The target is the calponin-homology (CH) domain of the *Drosophila melanogaster* [F-actin]-monooxygenase Mical.

Target sequence: LPQGATLLRWISAQLHSYQFIPELKEASDVFRNGRVLCALINRYRPDLIDYAATKDMSPVECNELSFAVLERELHIDRVMSAKQSLDLTELESRIWLNYLDQICDLFR

Starting nanobody (VHH) binder, numbered sequentially: EVQLVESGGGLVQPGRSLTLSCAASGFTFSTTIMGWYRQAPGKQRELVALILDDRIIYADSVKGRFTISRDNAKNSIYLQMNSLRPEDTALYYCAAIPESRKSVYWGQGTQVTVSS

Modelled complex:
């Protein structure tokens, strides 16, 4: 069953002008290259993340940056480490969709 | 209304075991993802284990040493921690992770200290 398809489509729409954003079909696509959350935060809070500066960062480094900013500046609790974000299973997907839902609700 | 109450922490020597317990109330326990997180001094809070039904995830650092379990009749989860190491020293939190749009609920934590 495709979970969170409406949520992922909304994220894609917000990021249509950003480079290096993959097609988002599953929750794991949000985390795979590390750029999606960085771009989303930059789109709504460019003071918190400089998207151009992420060009040379690994996926783990990008996700660590975005998780830290979300927790520290935007008060959305971290639910897993950045390393764990690259290793999704069914249970982890439900947790990550909940996390993404909180983030998107903040910006809507 | 949501309450998560941890117990079972303490000071233990390396190589020994502890069992942590978390009693939960104020939400539909059986359909909620439950878990244990920990935070060592100067470090970020990290996931230790998650459970929903018979689906279980462990952090790599604890696989084979820690076991999470769940008793829906008692609205409780447990963490059996074997072969404890100094790096397991941390404040351990019970967590309840709702289905959507709500923050994670956290307990107040129970301290585990592994030291000679």
């Amino acid at each position: 069953l495709p979970q969170g398809a409406t949520l992922l489509r909304w994220i894609s729409a917000q990021l249509h002008s950003y480079q290096f954003i993959p097609e988002l079909k599953e929750a794991s696509d949000v985390f795979r290259n590390g750029r999606v959350l960085c771009a989303l935060i930059n789109r709504y809070r460019p003071d918190l993340i400089d998207y151009a500066a992420t060009k040379d960062m690994s996926p783990v480094e990008c996700n660590e940056l975005s998780f830290a900013v979300l927790e520290r500046e935007l008060h959305i609790d971290r639910v897993m480490s950045a390393k764990q974000s690259l290793d999704l299973t069914e249970l982890e997907s439900r947790i990550w969709l909940n996390y993404l839902d909180q983030i998107c609700d903040l910006f809507r | 209304e949501v309450q998560l109450v941890e117990s079972g922490g303490g000071l233990v020597q390396p190589g020994r075991s502890l069992t942590l317990s978390c009693a939960a109330s104020g939400f539909t326990f059986s359909t909620t993802i439950m878990g244990w997180y920990r935070q060592a001094p100067g470090k970020q809070r990290e996931l230790v284990a998650l459970i929903l039904d018979d689906r279980i995830i462990y952090a790599d650092s604890v696989k084979g040493r820690f076991t999470i379990s769940r008793d829906n009749a008692k609205n409780s989860i447990y963490l059996q921690m074997n072969s404890l190491r100094p790096e397991d020293t941390a404040l351990y939190y019970c967590a309840a992770i709702p289905e959507s749009r709500k923050s994670v609920y956290w307990g107040q934590g129970t301290q585990v200290t592994v030291s000679s």

Every structure and outcome below reflects a computational prediction, not a laboratory measurement.

The first variant changes three residues in the binder's CDR2: leucine 50 to valine, arginine 55 to leucine and isoleucine 57 to methionine. Originally, Leu50 rests on target Ile95, Arg55 forms a salt bridge with target Glu90, and Ile57 lies against target Leu91 and Glu92. The predicted binding outcome, relative to the starting design, is a gain, making this variant the running best. Val50 and Leu55 both reach target Leu91 while keeping their predecessors' partners, and Met57 retains only Glu92. Better nonpolar cover of Leu91 may help, though no single substitution can be credited.

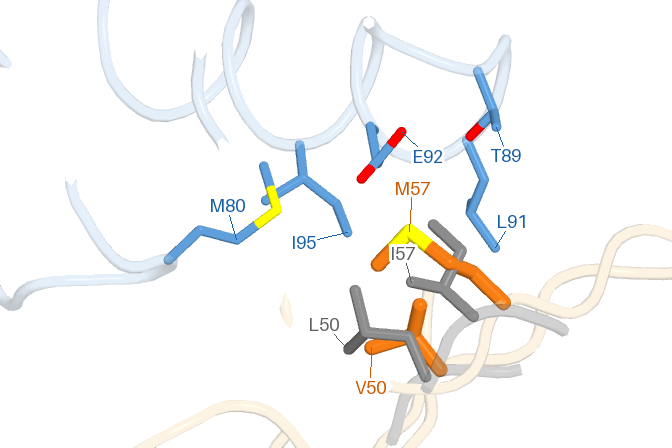
Leucine 50 to valine and isoleucine 57 to methionine (old side chains gray, new orange) near target Leu91, Glu92 and Ile95 (blue). Throughout, dashed lines are the polar contacts of just the one model drawn; the text follows the consensus of the predictions, so the two can differ.

Binder methionine 57, lying against target Glu92, is next changed to threonine. This substitution is predicted to improve binding and is carried forward. Thr57 keeps that contact and adds a hydrogen bond to target Thr89, suggesting that a small hydroxyl side chain suits this polar spot.

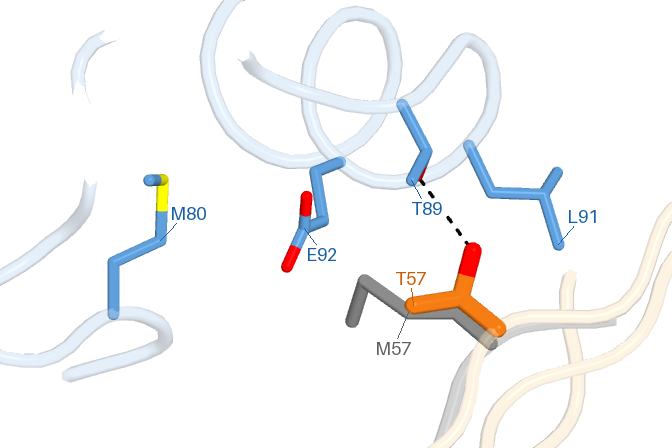
Methionine 57 to threonine near target Thr89 and Glu92.

Isoleucine 33 to tyrosine in CDR1 is paired with valine 104 to glutamate in CDR3. Ile33 sits against target Leu91, Arg94 and Ile95, while Val104 grazes target Asp77 and Val79. For this pair, predicted binding is far lower. The binder cannot be placed reliably, so crowding by the larger ring is only a conjecture.

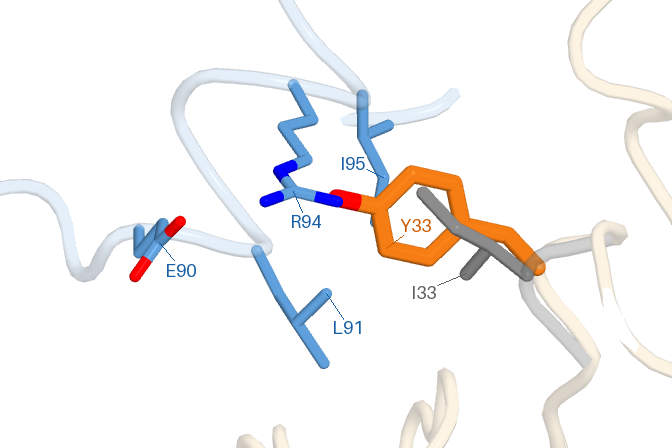
Isoleucine 33 to tyrosine, overlaid on the earlier design's pose, near target Leu91, Arg94 and Ile95.

Another variant combines isoleucine 33 to leucine with isoleucine 97 to leucine and glutamate 99 to valine in CDR3. Both isoleucines touch target Ile95; Ile97 also meets target Asn98, which Glu99 only skims. With these substitutions, the modelled association seems to deteriorate sharply. Leu33 loses target Arg94 and Leu97 loses target Asn98, although Val99 gains a backbone hydrogen bond to the latter. Leucine may fit this helix less closely than its isomer.

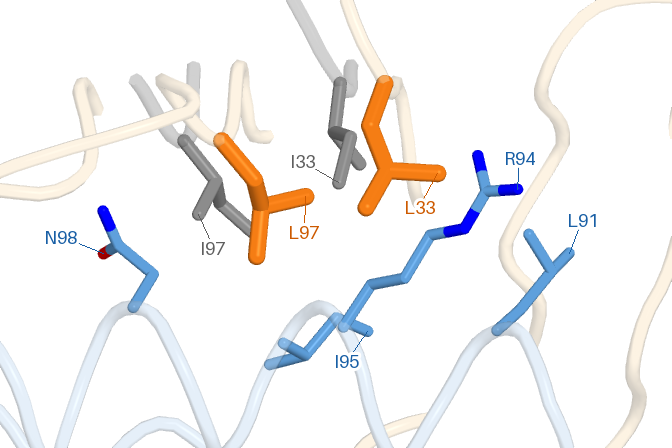
Isoleucine 33 to leucine and isoleucine 97 to leucine near target Arg94, Ile95 and Asn98.

Isoleucine 33 to tryptophan comes with proline 98 to histidine in CDR3. Ile33 covers target Leu91, Arg94 and Ile95, and Pro98 makes a backbone hydrogen bond to target Asn98. Predicted binding goes down steeply. No dependable arrangement of the complex emerges, leaving no contacts to explain the result, though bulk at position 33 is again a plausible cause.

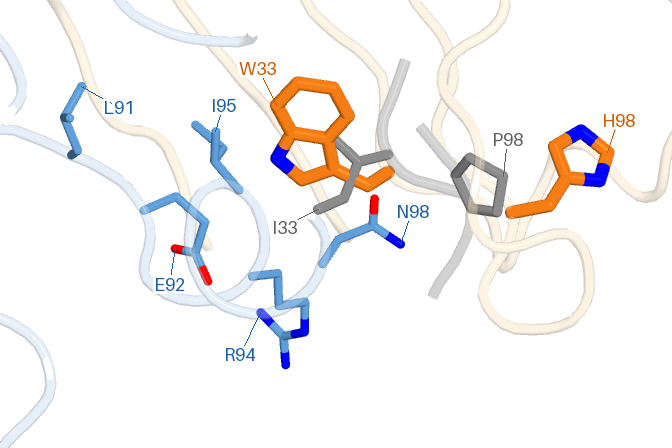
Isoleucine 33 to tryptophan and proline 98 to histidine near target Leu91, Ile95 and Asn98.

In CDR2, leucine 55 to arginine accompanies threonine 57 to asparagine. Leu55 lies on target Glu90 and Leu91, and Thr57 engages target Thr89 and Glu92. The binder bearing both is predicted to underperform the running best by a wide margin. Asn57 preserves the hydrogen bond, while Arg55 regains its salt bridge but leaves Leu91 and approaches target Arg94. Lost nonpolar contact and charge repulsion may outweigh the ion pair.

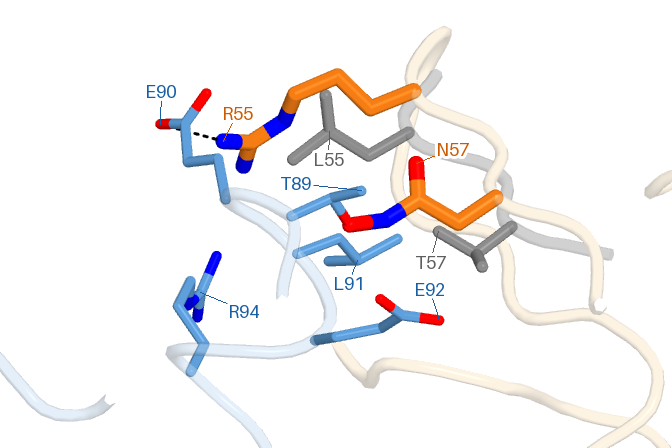
Leucine 55 to arginine and threonine 57 to asparagine near target Thr89, Glu90, Leu91 and Arg94.

The next variant carries isoleucine 56 to tryptophan in CDR2 and proline 98 to isoleucine. Ile56 just brushes target Leu91, and Pro98 has its backbone hydrogen bond to target Asn98. Against the running best, the predicted outcome is a large gain, and both substitutions are carried forward. Neither new residue makes much contact, but the CDR3 contacts shift: Glu99 settles against target Arg94, and Lys102 replaces binder Arg101 at target Asp101 and Asp105. The benefit is probably indirect, perhaps through loop shape, and cannot be assigned to either substitution alone.

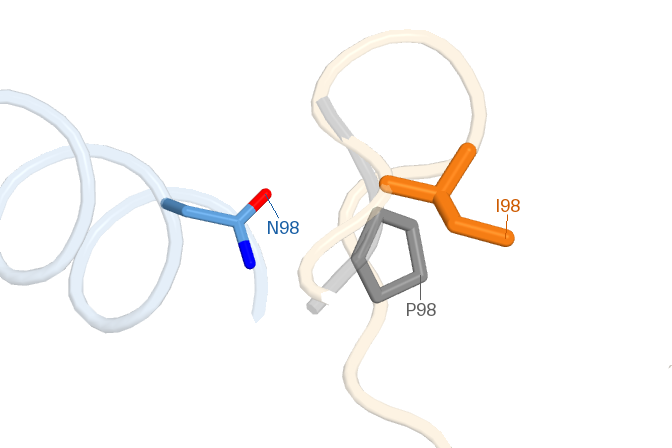
Proline 98 to isoleucine near target Asn98.

Leucine 55 to isoleucine, threonine 57 to serine and isoleucine 97 to valine are made together. The original residues contact target Glu90 and Leu91, Thr89 and Glu92, and Ile95 and Asn98, respectively. The combination is predicted to weaken binding. Val97 keeps its partners, whereas Ile55 loses Glu90 and Ser57 loses Glu92, which points to thinner packing in CDR2.

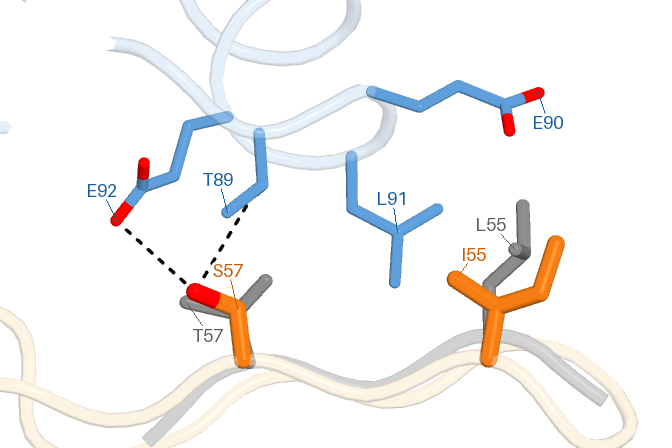
Leucine 55 to isoleucine and threonine 57 to serine near target Thr89, Glu90, Leu91 and Glu92.

Isoleucine 51 to methionine in CDR2 joins isoleucine 98 to phenylalanine and serine 103 to arginine in CDR3. Ile51 and Ile98 lightly touch target Leu91 and Asn98, respectively, and Ser103 has a backbone hydrogen bond to that asparagine. For this set, computed binding is much lower. Phe98 gains a backbone bond to Asn98, while Arg103 loses its own and scarcely reaches target Gln102. The larger side chains may reseat CDR3 unfavorably.

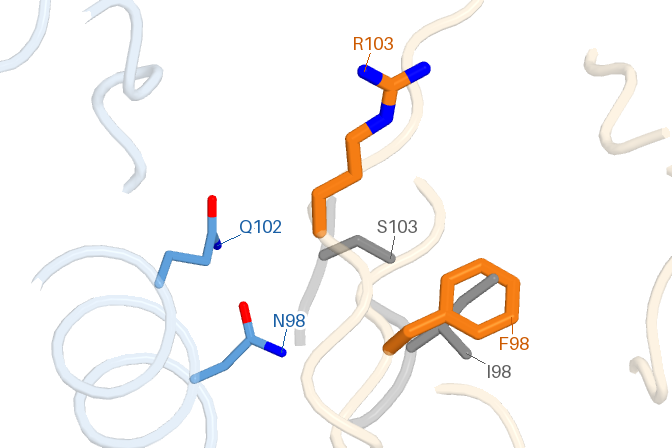
Isoleucine 98 to phenylalanine and serine 103 to arginine near target Asn98 and Gln102.

Tryptophan 56 to glycine removes a side chain with only marginal contact to target Leu91. With this substitution, the modelled association seems to deteriorate greatly. Gly56 has no stable contact, neighboring Leu55 leaves target Glu90 and Leu91, and Thr57 loses its hydrogen bond to target Thr89. Position 56 probably braces CDR2, which flexible glycine would do poorly.

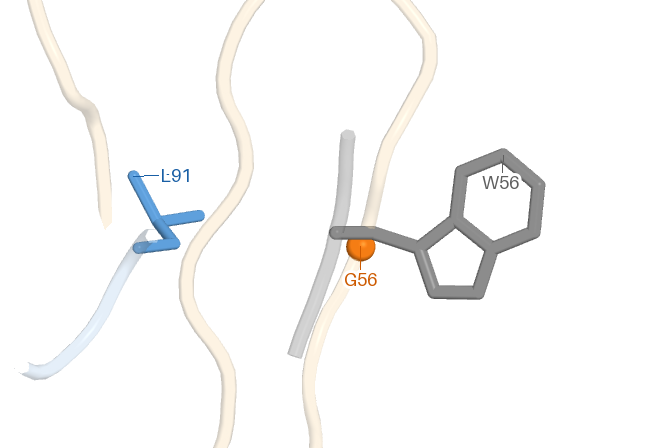
Tryptophan 56 to glycine near target Leu91.

Isoleucine 33 to threonine is combined with leucine 52 to asparagine in CDR2. Ile33 rests on target Leu91 and Ile95, while Leu52 skirts target Leu91 and Arg94. Predicted binding goes down sharply. Thr33 gives up that packing and only grazes Arg94, and Asn52 stays peripheral. Lost hydrophobic contact at position 33 is the likelier cause, although the two are not separated.

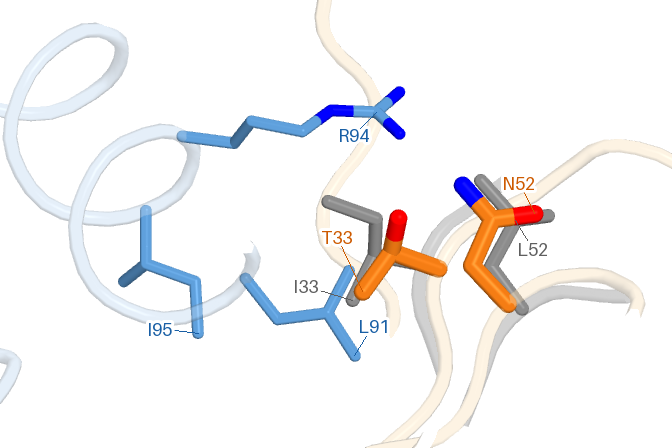
Isoleucine 33 to threonine and leucine 52 to asparagine near target Leu91, Arg94 and Ile95.

Valine 104 to tyrosine alters a CDR3 residue in faint contact with target Val79, Asn98 and Gln102. The binder bearing it is expected to underperform the running best. Tyr104 lies against target Val79, Ile95, Asn98 and Tyr99, and hydrogen bonds to the backbone of Ile95 and Tyr99. These added contacts do not explain the loss.

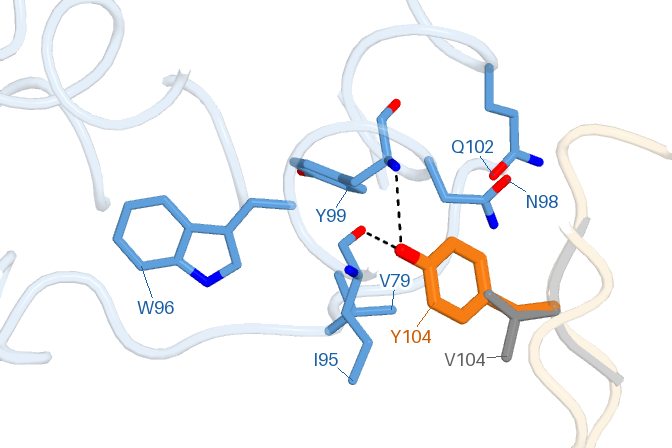
Valine 104 to tyrosine near target Val79, Ile95, Asn98 and Tyr99.

Isoleucine 97 to valine, now alone, shortens the side chain that meets target Ile95 and Asn98. The predicted outcome against the running best is a wash, and Ile97 stays. Val97 keeps both contacts, so the extra carbon appears dispensable. This also suggests that the earlier loss involving Val97 arose at positions 55 or 57.

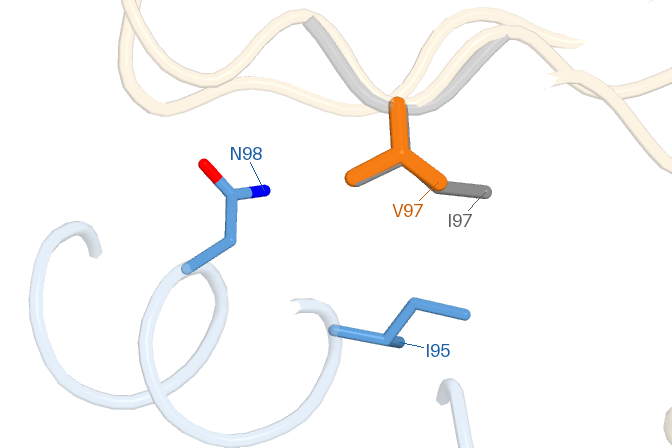
Isoleucine 97 to valine near target Ile95 and Asn98.

Glutamate 99 to arginine reverses the charge of a CDR3 residue that forms a salt bridge with target Arg94. The substitution is predicted to weaken binding. Arg99 instead lies on target Leu97 and Asn98 and pairs with target Asp101, which apparently does not make up for leaving Arg94.

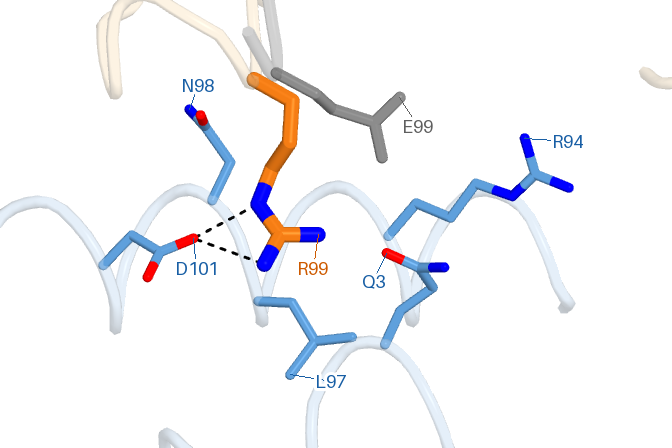
Glutamate 99 to arginine near target Arg94, Leu97, Asn98 and Asp101.

Glutamate 99 to serine replaces the same partner of target Arg94 with a small neutral residue. For this substitution, computed binding is lower. Ser99 hardly reaches target Asn98, and binder Ser103 loses its backbone hydrogen bond there. As with arginine, the missing bridge to Arg94 is a likely cause.

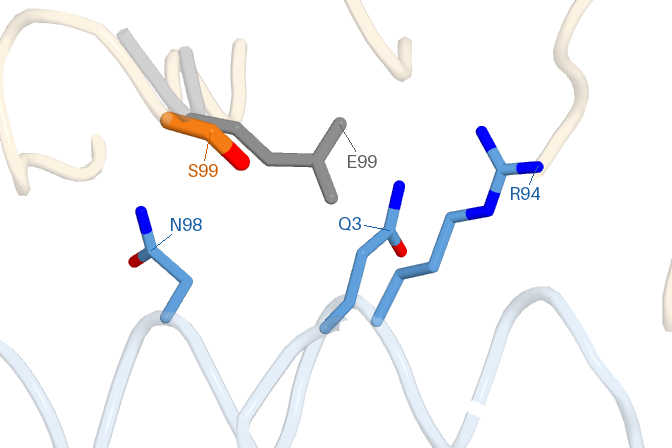
Glutamate 99 to serine near target Arg94 and Asn98.

Isoleucine 98 to tyrosine and glutamate 99 to glutamine replace, respectively, a light contact with target Asn98 and the salt bridge to target Arg94. With both, the modelled association seems to deteriorate markedly. Gln99 does not engage Arg94, and the backbone hydrogen bond to Asn98 passes from binder Ser103 to Tyr98. The Phe98 variant shows the same exchange, so an aromatic residue here may add to the cost of losing the charge.

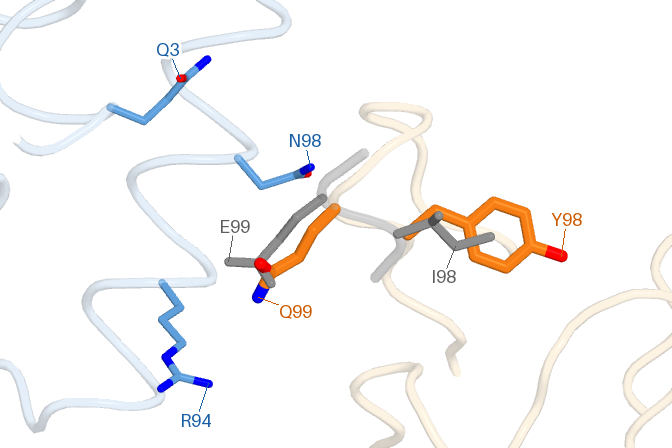
Isoleucine 98 to tyrosine and glutamate 99 to glutamine near target Arg94 and Asn98.

Isoleucine 97 to glutamine puts an amide where the binder meets target Ile95 and Asn98. Predicted binding goes down substantially. Gln97 keeps both contacts and hydrogen bonds to the backbone of target Arg94, but framework residues Tyr37 and Gln44 lose their hydrogen bonds to target Val79 and Glu64, respectively. Accommodating a longer, polar side chain may shift the whole binder.

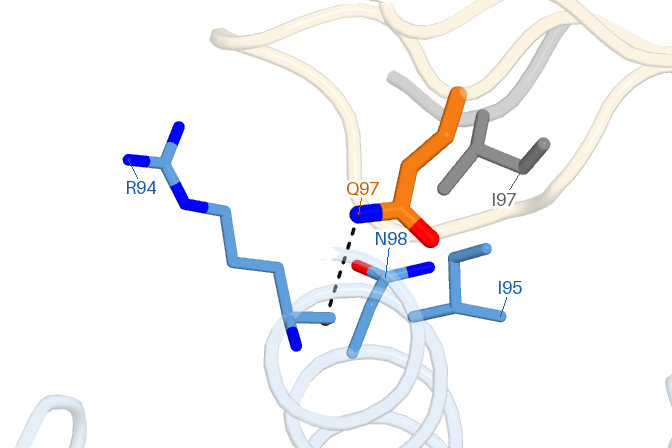
Isoleucine 97 to glutamine near target Arg94, Ile95 and Asn98.

Another variant has leucine 52 to glycine, glutamate 99 to aspartate and lysine 102 to phenylalanine. Leu52 grazes target Leu91 and Arg94, Glu99 pairs with Arg94, and Lys102 lies on target Asp101 while pairing with target Asp105. This binder is predicted to fall far short of the running best. Its placement is too uncertain for contacts to be read, though disrupted charge pairing in CDR3 is plausible.

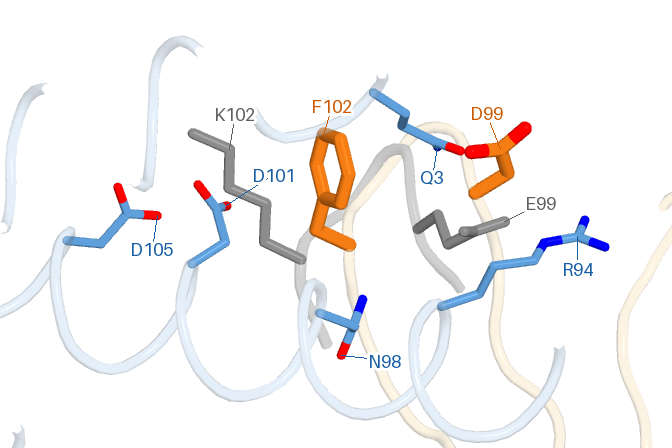
Glutamate 99 to aspartate and lysine 102 to phenylalanine near target Arg94, Asp101 and Asp105.

Isoleucine 97 to leucine, on its own, moves the branch point of the side chain touching target Ile95 and Asn98. The predicted outcome relative to the running best is a loss. Leu97 retains only Ile95, and binder Glu99 no longer lies against target Arg94. Since valine is tolerated while leucine and glutamine are not, this site seems to prefer branching at the beta carbon.

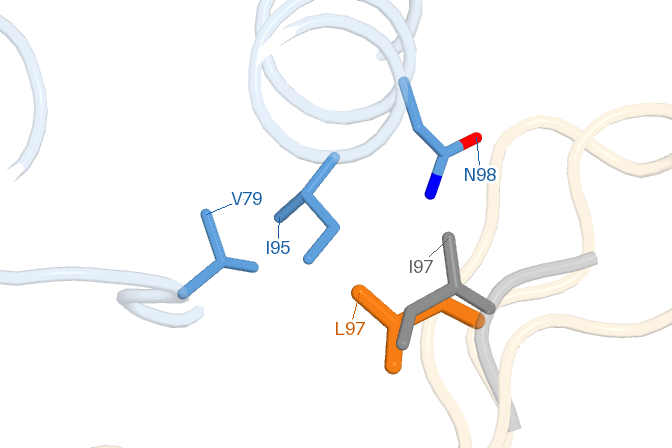
Isoleucine 97 to leucine near target Val79, Ile95 and Asn98.

The best design overall differs from the start by leucine 50 to valine, arginine 55 to leucine, isoleucine 56 to tryptophan, isoleucine 57 to threonine and proline 98 to isoleucine. It is predicted to bind far better than the starting design, with a confidently modelled interface.

Final sequence: EVQLVESGGGLVQPGRSLTLSCAASGFTFSTTIMGWYRQAPGKQRELVAVILDDLWTYADSVKGRFTISRDNAKNSIYLQMNSLRPEDTALYYCAAIIESRKSVYWGQGTQVTVSS

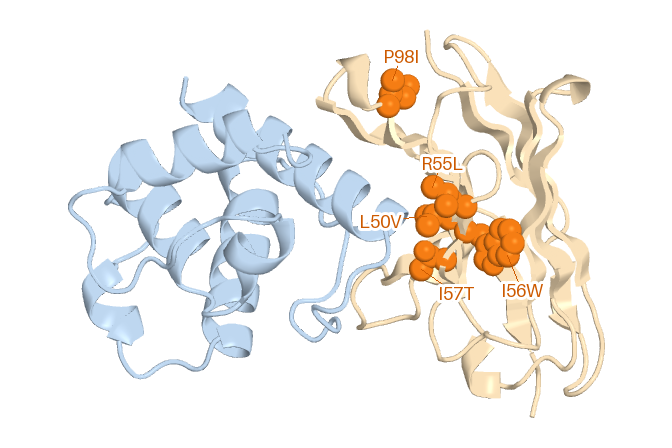
The whole final complex, with the target pale blue, the binder pale orange and side chains that differ from the start as orange spheres.

For this target, the predictions favor aliphatic side chains over helical Leu91 and Ile95, supplied by binder Ile33, Val50, Leu55 and a beta-branched isoleucine or valine at 97. Around this core they favor matched polar partners: Thr57 for target Thr89, Glu99 for target Arg94, Lys102 for target Asp105, and a backbone hydrogen bond between Ser103 and target Asn98. Framework Tyr37, Gln44 and Trp106, which are never varied, hydrogen bond to the target loop from Asp77 to Val79. Binder Trp56 and Ile98 are favored together despite little direct contact, probably because they shape their loops.

The predictions disfavor glycine at binder position 56, leucine or glutamine at 97, tyrosine at 104 and loss of the acid at 99. Aromatic or polar residues at 33, arginine at 55 and aromatics at 98 also appear unfavorable, though only on the evidence of combined substitutions. An added contact or salt bridge does not by itself mean stronger predicted binding.